The target is a DUF1326 domain-containing protein from a Kordiimonadaceae bacterium.

Target sequence: MAECCSCEIPCPCNFGLGTNMQCDGNRLIEIYQGSIGEHDLAGIRFVVTFEMGVWSRIYVDENMSESQKDAFDAIFPIGFAGFASQARSIDTVAISVDRQDDLIIKFSTPVSTVEMSPVQGRDGGLITVDGLPYNAFYNYVQYQAVVHTHDGPEHNWSHKGTNGFTSRMIAKG

Starting nanobody, numbered sequentially along the chain: QVQLQESGGGLVQAGGSLRLSCAASGNISPKRLRGWYRQAPGKEREFVAAIYLLDNTVYADSVKGRFTISRDNAKNTVYLQMNSLKPEDTAVYYCASGWNDYWGQGTQVTVSS

All structures and binding changes described here are computational predictions, not experimental observations.

Problem: The binder's Leu53, in CDR2, touches target Asp70 and Asp73, while Asn100, in CDR3, hydrogen-bonds to the backbone of target Ile90. What do L53F and N100R do together?

Solution: Predicted binding is greatly reduced, and no reliable complex emerges. Either larger side chain could be responsible. The starting nanobody remains the baseline.

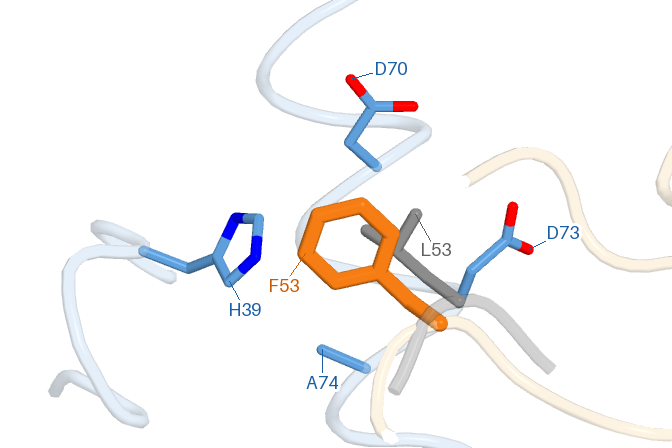
L53F, with the old side chain gray, the new one orange, and target His39, Asp70, Asp73 and Ala74 blue. Each close-up shows one of several predicted models, with close polar atoms joined by dashes; the description keeps to bonds found in a majority of the models.

Problem: Leu53 also hydrogen-bonds through its backbone to target Asp73. How does L53Y fare alone?

Solution: It underperforms badly in silico, leaving the binder's placement uncertain. An aromatic ring may be too bulky this close to the target helix.

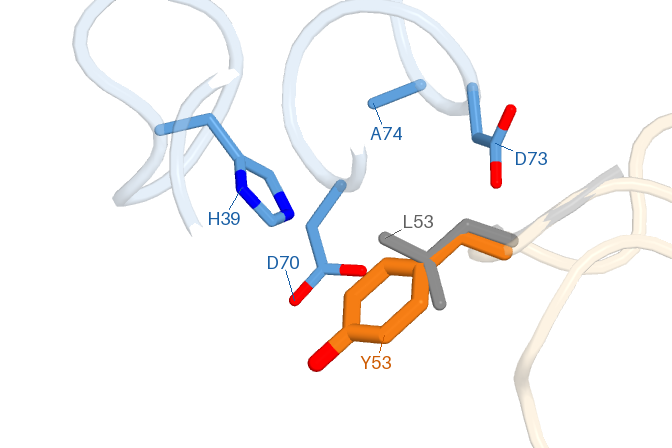
L53Y beside target Asp70, Asp73 and Ala74.

Problem: Asn56, in CDR2, rests against target Pro77 and Ile78. What follows from N56L?

Solution: The replacement is predicted to be very damaging, with no dependable contacts to inspect. Despite its nonpolar neighbors, this position may need something smaller or more polar than leucine.

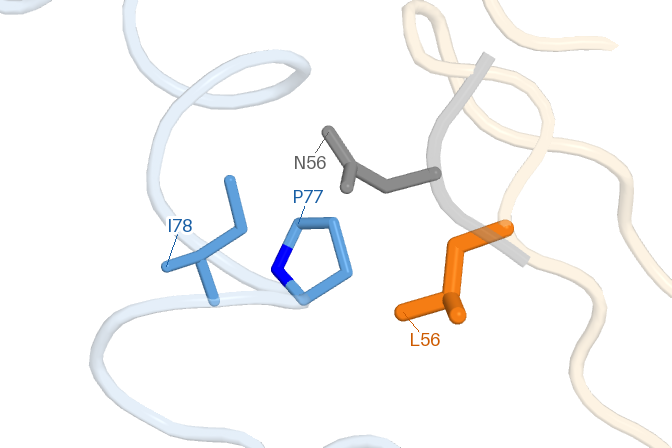
N56L near target Pro77 and Ile78.

Problem: Val58, in CDR2, meets target Pro77, Ala84 and Ser85. What does V58M do?

Solution: It is computed to be strongly unfavorable, and the binding geometry becomes unclear. Methionine may be too long for the space valine occupies.

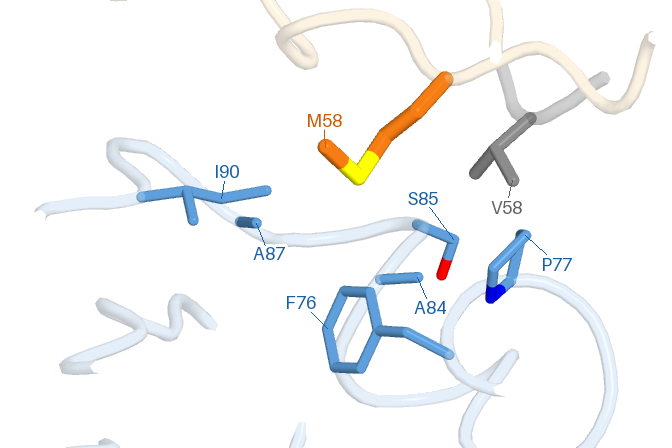
V58M among target Pro77, Ala84 and Ser85.

Problem: What happens when N56S shortens the binder side chain facing target Pro77 and Ile78?

Solution: Predicted binding is essentially unchanged, so the baseline keeps asparagine. Ser56 touches only Pro77, suggesting that the Ile78 contact is dispensable.

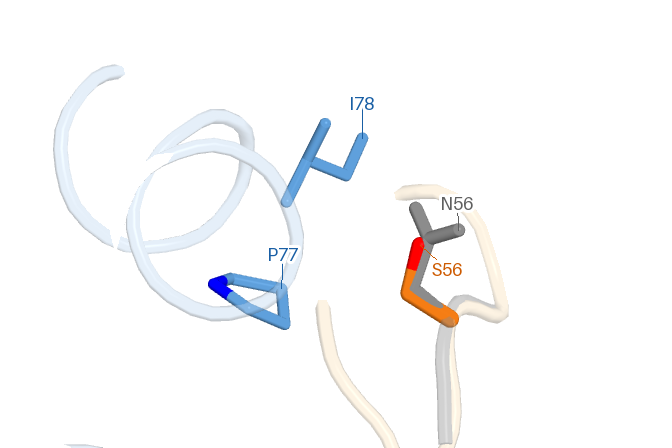
N56S beside target Pro77 and Ile78.

Problem: In CDR2, Leu54 contacts target Ile36 and Ala74, and Val58 contacts target Pro77, Ala84 and Ser85. How do L54Y and V58T fare?

Solution: The design severely underperforms in silico and yields no trustworthy complex. Added bulk at 54 or added polarity at 58 could disturb the packing.

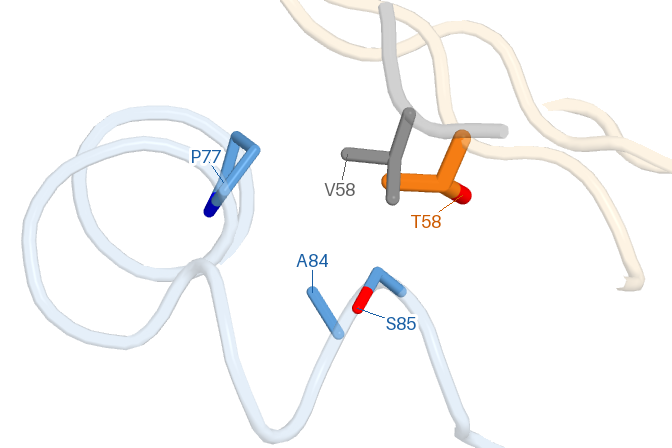
V58T near target Pro77, Ala84 and Ser85.

Problem: Arg34, in CDR1, forms a salt bridge with target Asp73, which the binder's Leu53 also touches. What comes of R34N with L53F?

Solution: Predicted binding falls sharply. With two replacements and no reliable structure, the lost charge cannot be separated from the added ring.

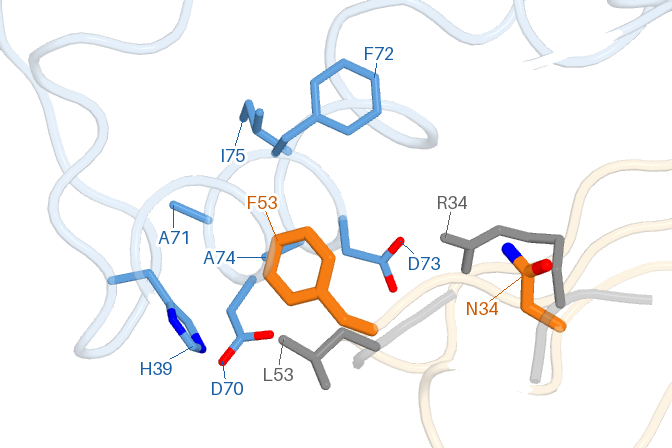
L53F and R34N laid onto the baseline pose, near target Asp70, Asp73 and Ala74.

Problem: Pro30, in CDR1, has no lasting target contact, while Arg34 pairs with target Asp73. What do P30S and R34L do?

Solution: Predicted binding is improved, and both replacements enter the baseline. Ser30 grazes target Asp70, and Leu34 makes no consistent contact. The binder's Arg32 gains contacts with target Lys69 and Asp73, while its Trp99 loses target Thr92. CDR1 may settle differently, though neither replacement can be credited alone.

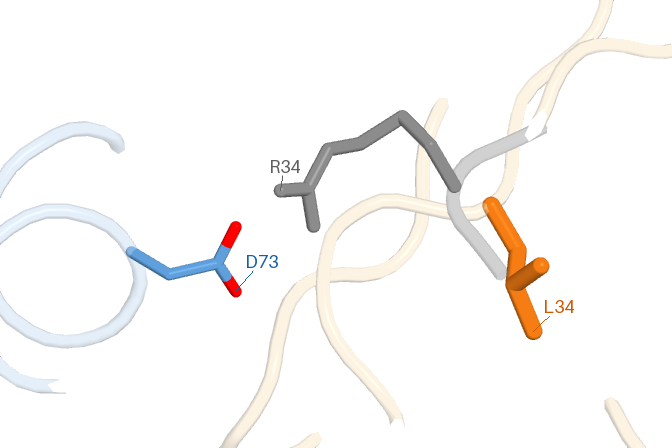
R34L beside target Asp73.

Problem: In this baseline, Leu53 still lies against target Asp70 and Asp73. What does L53F do by itself?

Solution: It is computed to be highly unfavorable, with no clear binding arrangement. Since tyrosine behaves similarly, the ring is a likelier cause than the hydroxyl.

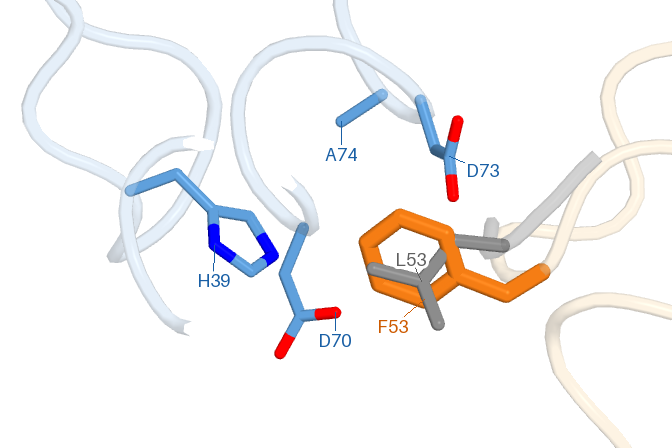
L53F near target His39, Asp70 and Asp73.

Problem: Tyr59, in CDR2, brushes target Ser85. Trp99, in CDR3, contacts target Val60, Lys69, Phe72 and Ile90 and hydrogen-bonds to Asp73. How do Y59K and W99Y fare?

Solution: The pair is predicted to be very damaging, and the interface is unresolved. Tyrosine may cover tryptophan's largely hydrophobic patch poorly, although Y59K could also contribute.

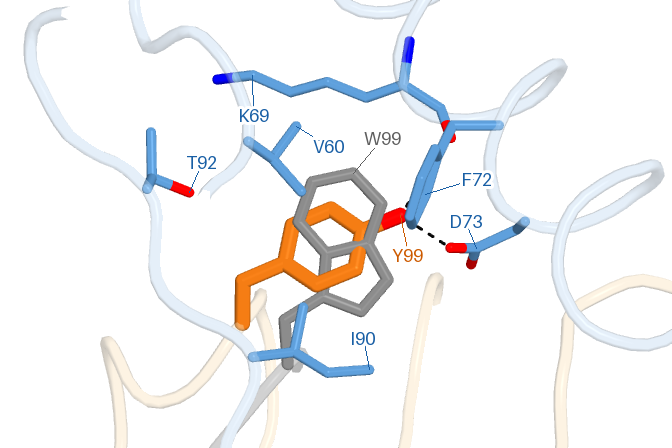
W99Y among target Val60, Lys69, Phe72 and Ile90.

Problem: The backbone of Leu33, in CDR1, hydrogen-bonds to target Asp73. Tyr52, in CDR2, lies against target Asp73, Phe76 and Pro77. What follows from L33I with Y52F?

Solution: Predicted binding is much reduced, with no convincing complex. Branching near the backbone at 33 or losing the hydroxyl at 52 might explain it.

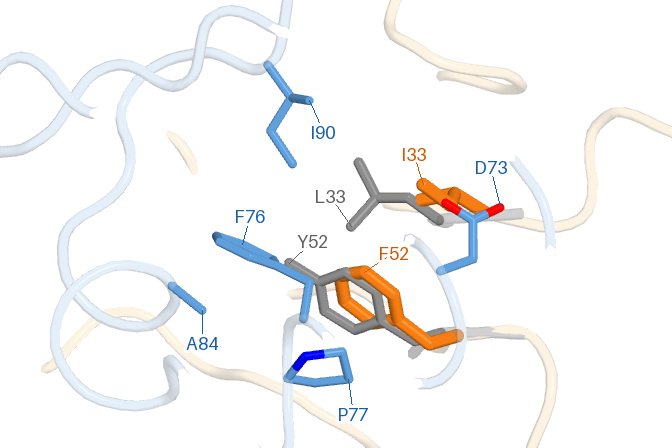
Y52F and L33I near target Asp73, Phe76 and Pro77.

Problem: Arg32, in CDR1, forms salt bridges with target Glu66 and Asp70, hydrogen-bonds to the Glu66 backbone, and touches Lys69 and Asp73. What does R32K do?

Solution: It underperforms heavily in silico, and the binder cannot be placed reliably. Charge alone seems insufficient, perhaps because lysine lacks arginine's reach and broad hydrogen-bonding group.

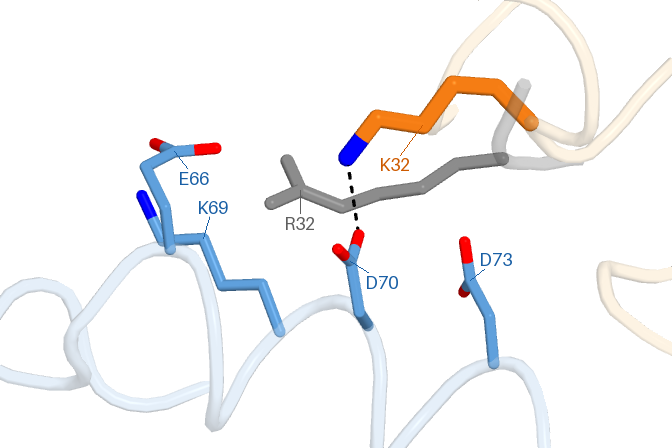
R32K beside target Glu66, Lys69, Asp70 and Asp73.

Problem: The binder's Asn56 still meets target Pro77 and Ile78. How does N56T fare?

Solution: It is predicted to be advantageous and joins the baseline. Thr56 touches only Pro77, as serine does, so contacts do not explain the gain. Its methyl group may help shape the loop while the residue stays small and polar.

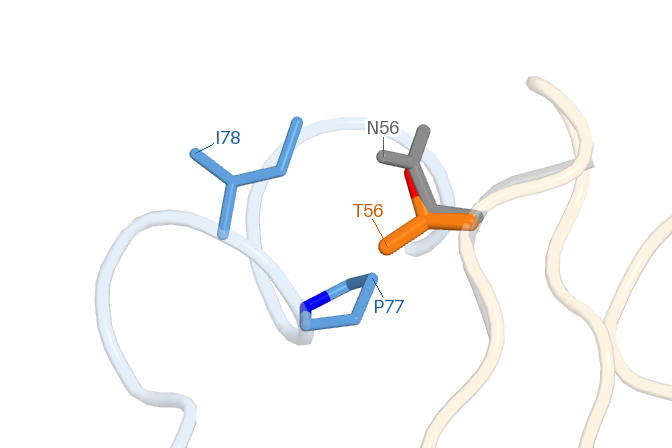
N56T near target Pro77 and Ile78.

Problem: What happens when R32D reverses the binder charge paired with target Glu66 and Asp70?

Solution: Predicted binding drops steeply, and no dependable structure results. Aspartate is short and probably repelled by these acidic residues.

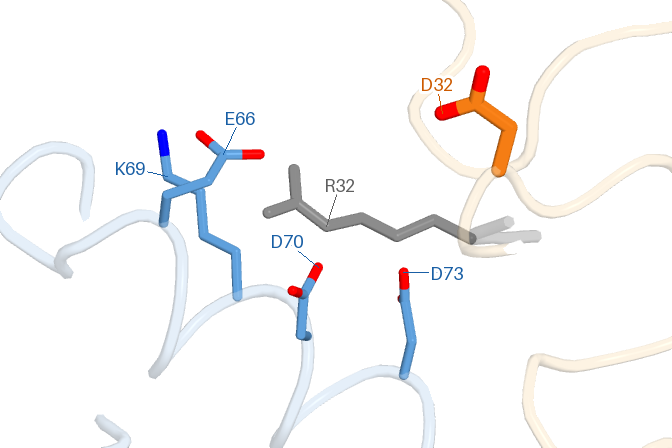
R32D beside target Glu66 and Asp70.

Problem: The binder's Tyr52 and Leu53 together cover target Asp70, Asp73, Phe76 and Pro77. What do Y52S and L53F do?

Solution: The design is computed to be strongly unfavorable, with its placement in doubt. L53F alone could account for this, so serine's effect remains unknown.

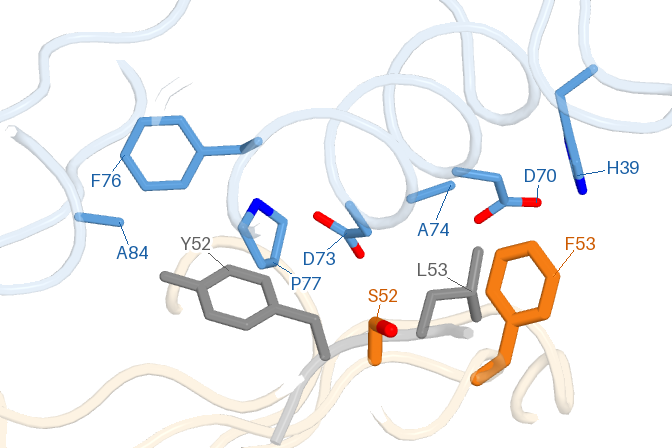
L53F and Y52S near target Asp70, Asp73, Phe76 and Pro77.

Problem: How does R32N fare, putting a neutral amide where the binder bridges target Glu66 and Asp70?

Solution: It is predicted to be severely damaging. Asn32 has no lasting target contact, and the backbones of binder Leu33 and Leu53 lose their hydrogen bonds to target Asp73. Arginine may therefore help position both loops.

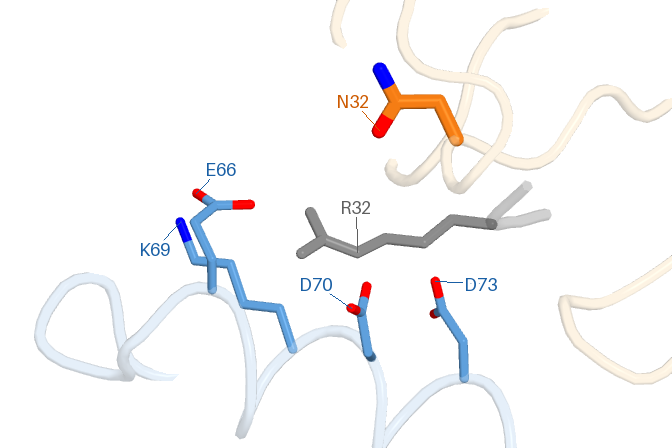
R32N near target Glu66, Asp70 and Asp73.

Problem: The binder's Leu33 hydrogen-bonds to target Asp73 through its backbone. What does L33Y do?

Solution: It outperforms the baseline in silico and is kept. Tyr33 retains the bond, while binder Asn100 gains packing and a backbone-to-backbone hydrogen bond with target Ile90. Binder Phe47 loses target Ser85, and binder Val58 loses target Pro77. The ring may act indirectly by shifting how the nanobody sits.

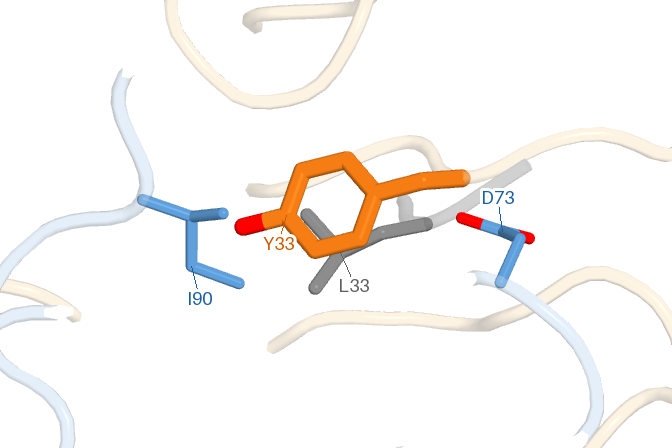
L33Y with target Asp73 and Ile90.

The best design carries P30S, L33Y, R34L and N56T, with a confidently modelled interface and predicted binding far better than at the start.

Final sequence: QVQLQESGGGLVQAGGSLRLSCAASGNISSKRYLGWYRQAPGKEREFVAAIYLLDTTVYADSVKGRFTISRDNAKNTVYLQMNSLKPEDTAVYYCASGWNDYWGQGTQVTVSS

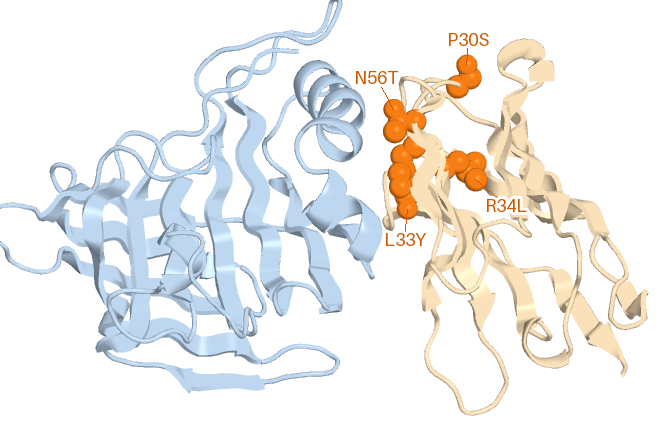
The final complex, with the target pale blue, the binder pale orange, and side chains differing from the start as orange spheres.

The predictions favor a binder with arginine at 32, reaching target Glu66 and Asp70, and backbone hydrogen bonds from 33 and 53 to target Asp73. Tyrosine is preferred at 33, leucine at 53, and small, polar threonine at 56. The salt bridge from 34 appears dispensable, at least when Leu34 accompanies Ser30.

The favored design also keeps Trp99 on target Val60, Phe72 and Ile90, Tyr52 on target Phe76 and Pro77, Leu54 on target Ile36 and Ala74, and Asn100 bonded to target Ile90. These four binder positions are changed only alongside others, so their individual requirements are less certain. The predictions argue against lysine, aspartate or asparagine at 32, phenylalanine or tyrosine at 53, leucine at 56 and methionine at 58.